The starting design is a helical minibinder of 88 residues, set against the Spo0A C-terminal domain protein from Ruminococcus. All structures and binding effects described here come from computation, not experiment.

Target sequence: MKKISEEELYMDITRILTALCFKKKYTGYRYVRDAVRFAVQQEQCGGISKHIYPLIAKQNGISSAAVESGIRSAIHKAWKLSDSSTKQELFGVYGQPEQRTPSNSEFVYTIADKLACTGNINEFPKC

Starting binder: HEEKERQKRLKKILKKIRKRFKEAAKAVDAGDAEEREQFLQLVKLADRAKNSLYARHHLRFQLRNMDFKKLPELGKAAEEFIKLVEKE

Here is the predicted structure of the unmutated complex.
Amino acid sequence: MKKISEEELYMDITRILTALCFKKKYTGYRYVRDAVRFAVQQEQCGGISKHIYPLIAKQNGISSAAVESGIRSAIHKAWKLSDSSTKQELFGVYGQPEQRTPSNSEFVYTIADKLACTGNINEFPKC
Amino acid sequence: HEEKERQKRLKKILKKIRKRFKEAAKAVDAGDAEEREQFLQLVKLADRAKNSLYARHHLRFQLRNMDFKKLPELGKAAEEFIKLVEKE
């Protein structure tokens, strides 16, 4: 299987985050984007706190706790603003148009799963 | 050793969950093609969850948001699955 261009991956992630009403001004925006990128790029990844938060923390010179908090805050803000149809398209849940706010792991790994299922990130659902 | 035991429990629970989704897909045939497709997608998700951390958290989110009225025997298995995955 061929490696996916980092630029293509960033474009796909940016499109998804934009569709979910993430704002680049959120402190956690970069952390969410990088968390999804790391999840997609790693073949075997343990839990998000053990493997992904430390990587982002090192890159930004902050604690893993600050990374976790920034991601949670960004997801919370964006989830409140995004509409039900976009949530259904990306996170589709049985029988419920309105969904609870996902945890950091649920958000990051659901998107990573969706990106992997669309065949090497070249085809994913339009938002 | 603990991770091996956890994986065994996850696979056992996933078999139960997948079976219930498959039964639900059959039960909603007439006139509810979209609902049937949703259950078939959940069957595929349960299959991926056996070997994919991504799919396990994806399925965890689905189960946390699911109404178990139509799937009464699924609720206990779903709770156990959610608890096992929360630590990943």

The binder's third helix makes most of the contacts, lying across the target's Glu106, Tyr109 and Asp113 and reaching a hydrophobic patch around Phe91 and Val93. Its second helix touches the target's Tyr94 and Asp113. Each round changes the binder and compares the result with the incumbent, the best design so far.

Round 1 makes Arg60Asn, replacing an arginine that forms a salt bridge with the target's Glu106 and a hydrogen bond with Ser103. The variant is predicted to perform worse than the incumbent. Asparagine keeps only a hydrogen bond to Glu106, probably a poor trade for a charge pair.

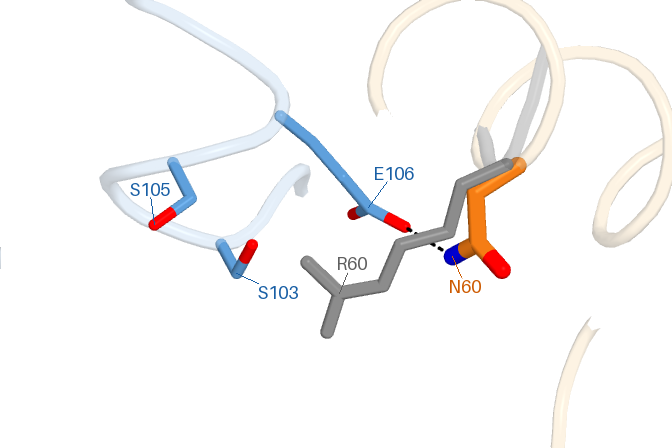
Arg60Asn near the target's Ser103, Ser105 and Glu106, with the old side chain gray, the new one orange and target residues blue. These views use one predicted model apiece and draw its polar contacts as dashes; the discussion ignores those that don't recur across predictions.

Round 2 tries Phe61Val. The ring rests against the target's Trp79, Phe91, Val93, Pro102 and Glu106. Predicted affinity falls. Valine reaches only Phe91 and Glu106, so it seems too small to fill this site.

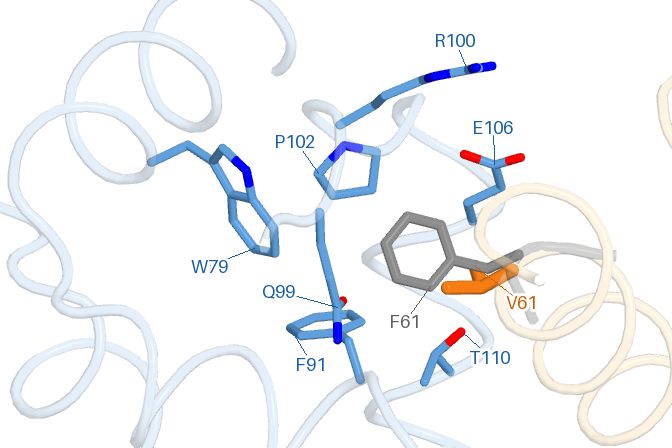
Phe61Val among the target's Trp79, Phe91, Pro102 and Glu106.

In round 3, Gln62Ile removes a side chain that hydrogen-bonds to the target's backbone at Phe91 and Gly92. Modelled binding is about level, and the incumbent stays. Isoleucine merely grazes Phe91 and Val93, while the binder's His58 picks up a bond to the Phe91 backbone, perhaps compensating.

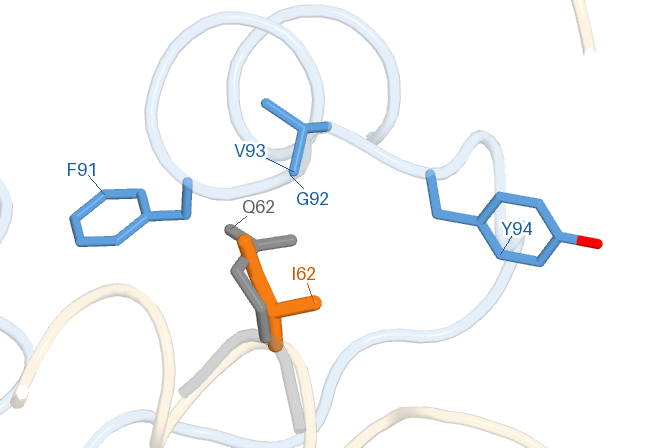
Gln62Ile beside target residues Phe91 to Tyr94.

Round 4 brings Arg48Tyr, at an arginine that pairs with the target's Asp113 and leans on Cys117. The computed result is a large drop in binding. Tyrosine finds no lasting contact, and the binder's His58 loses its hold on Asp113 and Lys114. The salt bridge likely steadies this whole end of the interface.

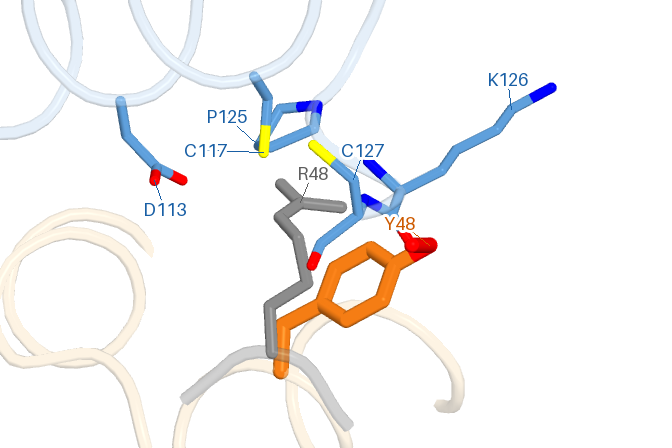
Arg48Tyr near the target's Asp113, Cys117 and Cys127.

Round 5 tests Gln62Arg, again replacing the amide bonded to the target's Phe91 and Gly92 backbone. The variant is expected to bind less well. Arginine only lies against Gly92. Since isoleucine was tolerated, the lost bonds alone cannot explain this; the added length or charge may matter.

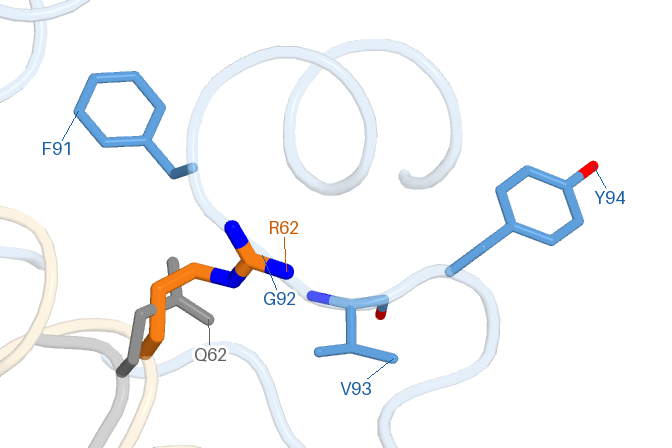
Gln62Arg beside the target's Phe91, Gly92 and Val93.

Round 6 combines Tyr54Trp, Gln62Met and Arg64Tyr. Tyr54 covers the target's Ala39, Tyr109, Ala112 and Asp113 and bonds to the backbone at Ala39 and Gln42. Gln62 makes its backbone bonds, and Arg64 pairs with the target's Glu106. Predicted affinity declines. Tryptophan spreads as far as the target's Ile121 and Glu123, methionine touches Gly92 and Val93, and tyrosine meets Arg100 but gives up the salt bridge. No one substitution can be blamed, but broader packing is evidently no guarantee of improvement.

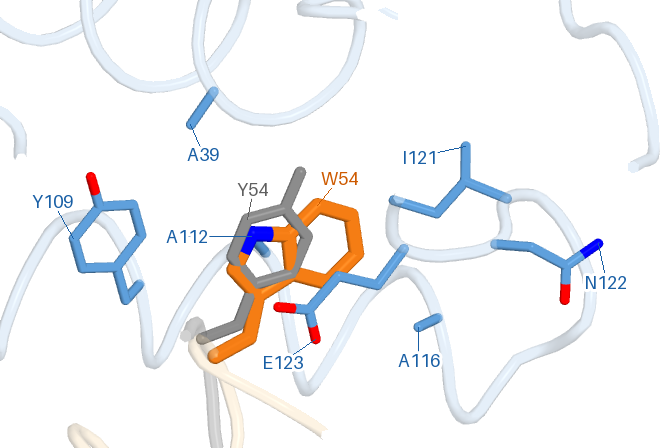
Tyr54Trp with the target's Ala39, Tyr109, Ile121 and Glu123.

Round 7 joins Leu42Arg, Asn65His and Lys70Arg. Leu42 and Lys70 only brush the target's Tyr94, while Asn65 touches Val93 and bonds to the Arg100 backbone. Computed binding is essentially flat, so the set is not kept. Histidine preserves both contacts and Arg42 bonds to the target's Gly92 backbone, but Arg70 makes no stable contact and the binder's Glu35 and Phe39 leave Tyr94. Gains and losses may cancel.

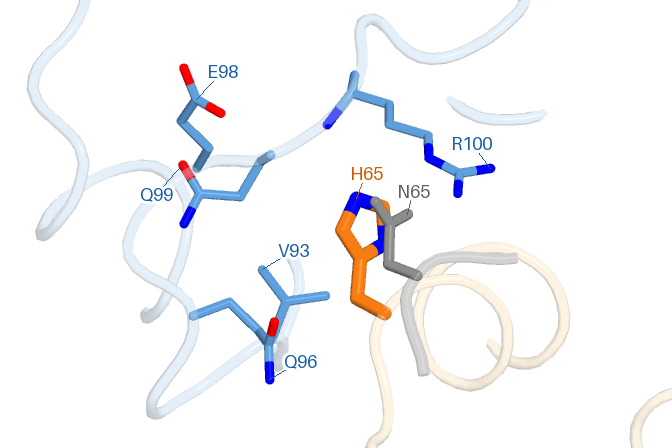
Asn65His near the target's Val93, Gln96, Gln99 and Arg100.

Round 8 applies Arg64Lys, Asn65Asp and Asp67Tyr. Arg64 pairs with the target's Glu106 and bonds to the Thr101 backbone, Asn65 holds Val93 and Arg100, and Asp67 skims Gln96. Predicted binding drops sharply. Lysine retains the salt bridge without the backbone bond, aspartate hardly engages, and tyrosine finds no partner. Placing an acid near the target's Glu98 may contribute, though the effects cannot be separated.

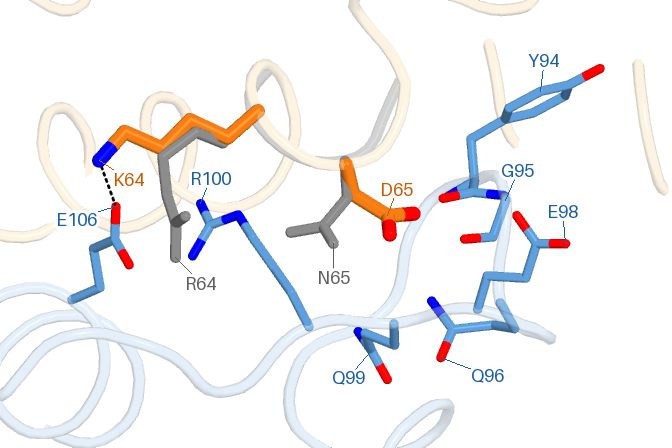
Asn65Asp and Arg64Lys near the target's Glu98, Arg100 and Glu106.

Round 9 makes His57Gly, removing a ring that lies on the target's Ser105 and Tyr109. The variant is predicted to outperform the incumbent and replaces it. Glycine scarcely touches the target, while the binder's Arg64 gains packing against the target's Arg100. Glycine usually destabilizes helices, so one possible reading is that histidine was crowding the interface.

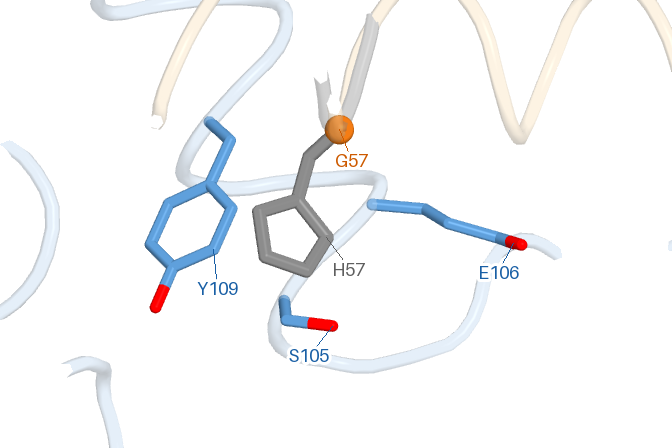
His57Gly opposite the target's Ser105, Glu106 and Tyr109.

Round 10 tries His58Arg. The histidine nestles against the target's Thr110, Asp113 and Lys114, hydrogen-bonding to Asp113. Modelled affinity falls steeply. Arginine gains a salt bridge with Asp113 but brings its charge close to Lys114, and contacts to the target's Cys117, Val93 and Gly92 disappear elsewhere. Repulsion and extra length probably outweigh the new pairing.

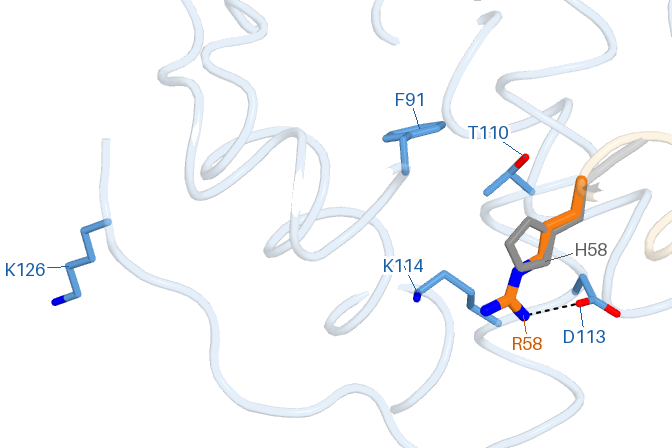
His58Arg with the target's Thr110, Asp113 and Lys114.

In round 11, Phe61His alters the ring seated among the target's Trp79, Phe91, Val93 and Pro102. Predicted binding is far weaker. The binder adopts a different pose, with histidine against the target's Tyr94. A smaller, more polar ring apparently cannot anchor the original arrangement.

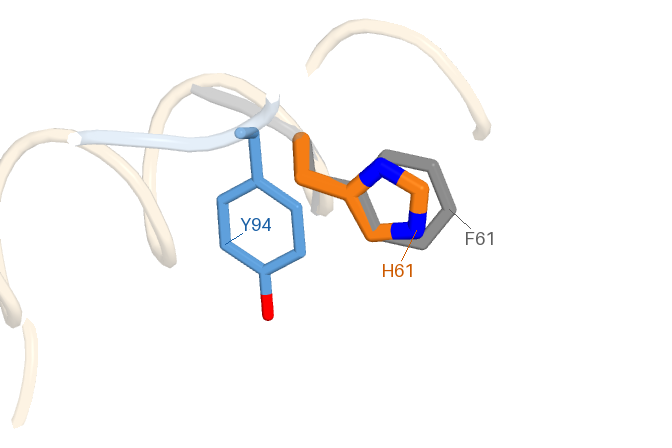
Phe61His near the target's Tyr94, with the old binder overlaid on the new pose.

Round 12 tests His58Gln, at the ring that contacts the target's Thr110, Asp113 and Lys114. The calculation shows a large loss of binding. The pose changes, and glutamine has no consistent partner. Together with the arginine result, this suggests that the site needs histidine's compact shape as well as a hydrogen-bond donor.

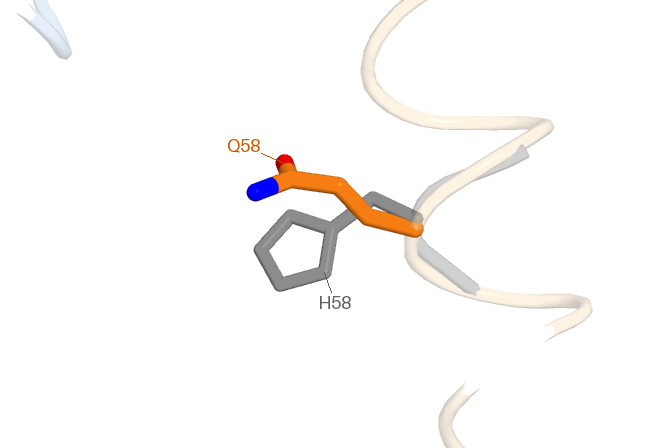
His58Gln, with the old binder overlaid on the new pose and no target residue close enough to draw.

Round 13 introduces Asn65Phe, where asparagine touches the target's Val93 and bonds to the Arg100 backbone. The variant is expected to perform much worse. Phenylalanine packs against Val93, Gln96 and Arg100 but cannot donate that bond, and the binder's Arg64 loses packing and a backbone bond with Arg100. Histidine kept the bond in round 7, so a donor probably matters here.

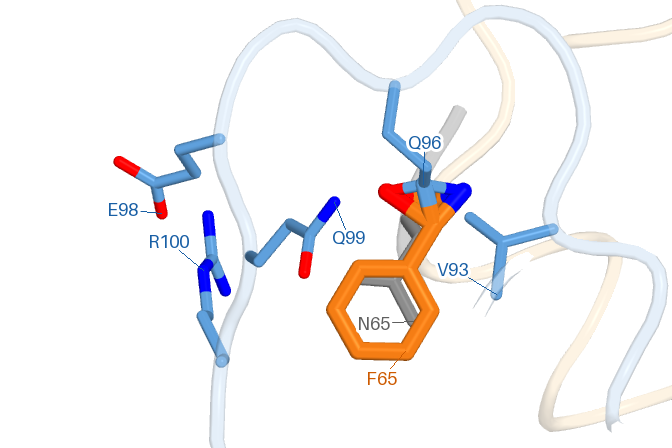
Asn65Phe beside the target's Val93, Gln96 and Arg100.

Round 14 groups Ser52Asp, Tyr54Phe and Arg60His. Ser52 grazes the target's Asp113, Tyr54 bonds to the Ala39 backbone and covers Tyr109 and its neighbors, and Arg60 pairs with Glu106. Predicted affinity plunges. The binder cannot be placed reliably, so contacts offer no explanation. An added acid near Asp113 and the removal of Arg60's charge are plausible suspects.

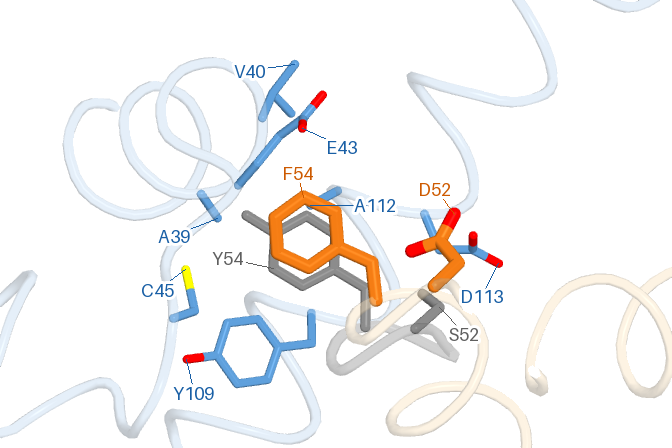
Tyr54Phe and Ser52Asp with the target's Ala39, Tyr109 and Asp113.

Round 15 combines Glu34Lys, Gln38Tyr and Phe61Tyr. Glu34 has no regular contact, Gln38 rests on the target's Tyr94, and Phe61 occupies the patch around Phe91. Computed binding improves, and all three substitutions enter the incumbent. Lys34 brushes Tyr94, and Tyr38 covers both Val93 and Tyr94. Tyr61 leaves Trp79 and Val93, but stays on Phe91, Pro102 and Glu106 and adds a bond to the Arg100 backbone. Either tyrosine could be helping, but the credit belongs to the set.

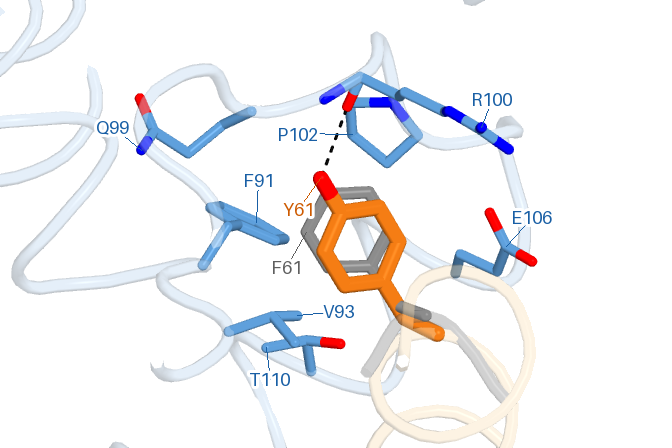
Phe61Tyr among the target's Phe91, Arg100, Pro102 and Glu106.

Round 16 makes Tyr54Ala. The tyrosine bonds to the target's backbone at Ala39 and Gln42 and packs against Ala39, Glu43, Tyr109, Ala112 and Asp113. Binding is predicted to strengthen, and this becomes the incumbent. Alanine keeps only Tyr109, Ala112 and Asp113. The contacts do not explain the gain, although a small, helix-favoring residue may seat more comfortably.

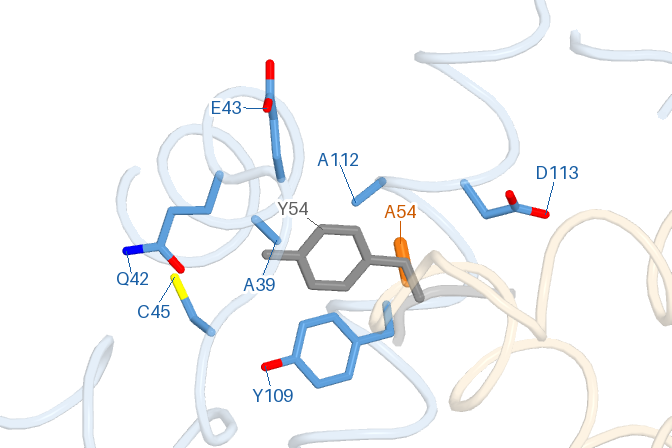
Tyr54Ala with the target's Ala39, Gln42, Tyr109 and Ala112.

Round 17 tries Lys34Met, at a lysine just within reach of the target's Tyr94. Predicted affinity stays about level, and lysine is retained. Methionine makes the same glancing contact, which suggests that the positive charge contributed little in round 15.

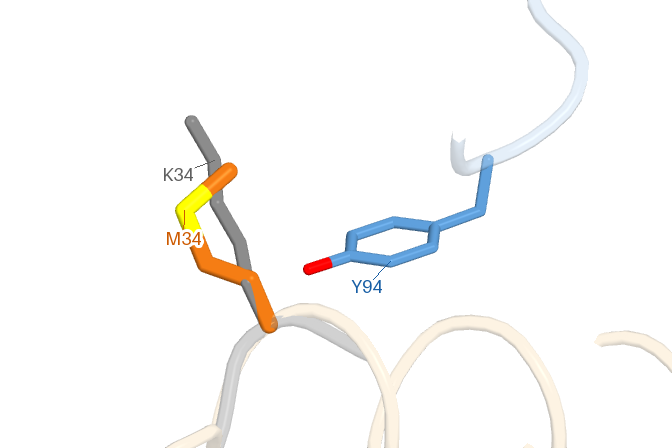
Lys34Met near the target's Tyr94.

Round 18 tests Tyr61Glu, replacing the ring that packs against the target's Phe91 and Pro102 and bonds to the Arg100 backbone. Modelled binding falls a long way. The pose shifts, leaving glutamate against the target's Ser105 and Glu106. An acid is likely ill suited to a hydrophobic site bordered by another acid.

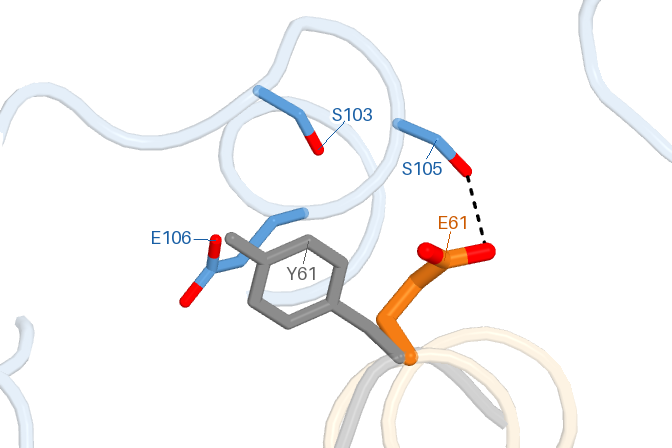
Tyr61Glu near the target's Ser103, Ser105 and Glu106, with the old binder overlaid on the new pose.

The best design overall comes from round 16 and carries Glu34Lys, Gln38Tyr, Tyr54Ala, His57Gly and Phe61Tyr. It is predicted to bind far better than the starting design, with a confidently modelled interface.

Final binder: HEEKERQKRLKKILKKIRKRFKEAAKAVDAGDAKEREYFLQLVKLADRAKNSLAARGHLRYQLRNMDFKKLPELGKAAEEFIKLVEKE

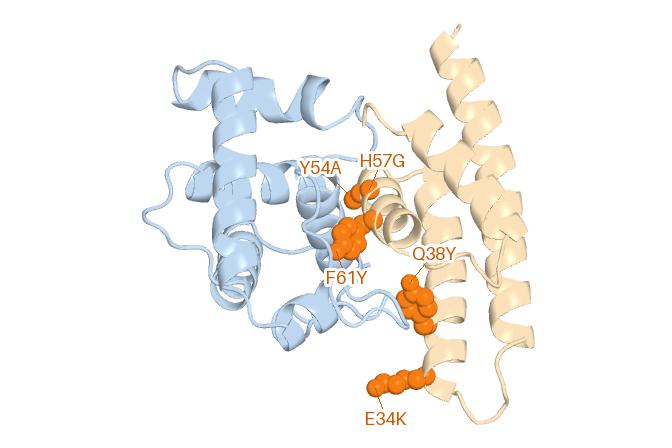
The final complex, with the target pale blue, the binder pale orange and side chains that differ from the start as orange spheres.

For this target, the predictions favor a large aromatic ring, phenylalanine or tyrosine, at binder position 61 against the target's Phe91 and Pro102. They favor histidine at 58 and arginine at 48 around the target's Asp113, arginine at 60 for Glu106, and a hydrogen-bond donor such as asparagine at 65 for Arg100. Arginine at 64 and tyrosine at 38 also appear useful, though neither was changed alone. Small residues are preferred at binder positions 54 and 57, facing the target's Tyr109, while 34 and 62 allow some variation.

The predictions argue against small or acidic side chains or histidine at 61, arginine or glutamine at 58, arginine at 62, phenylalanine at 65, and giving up the salt bridges to the target's Glu106 and Asp113.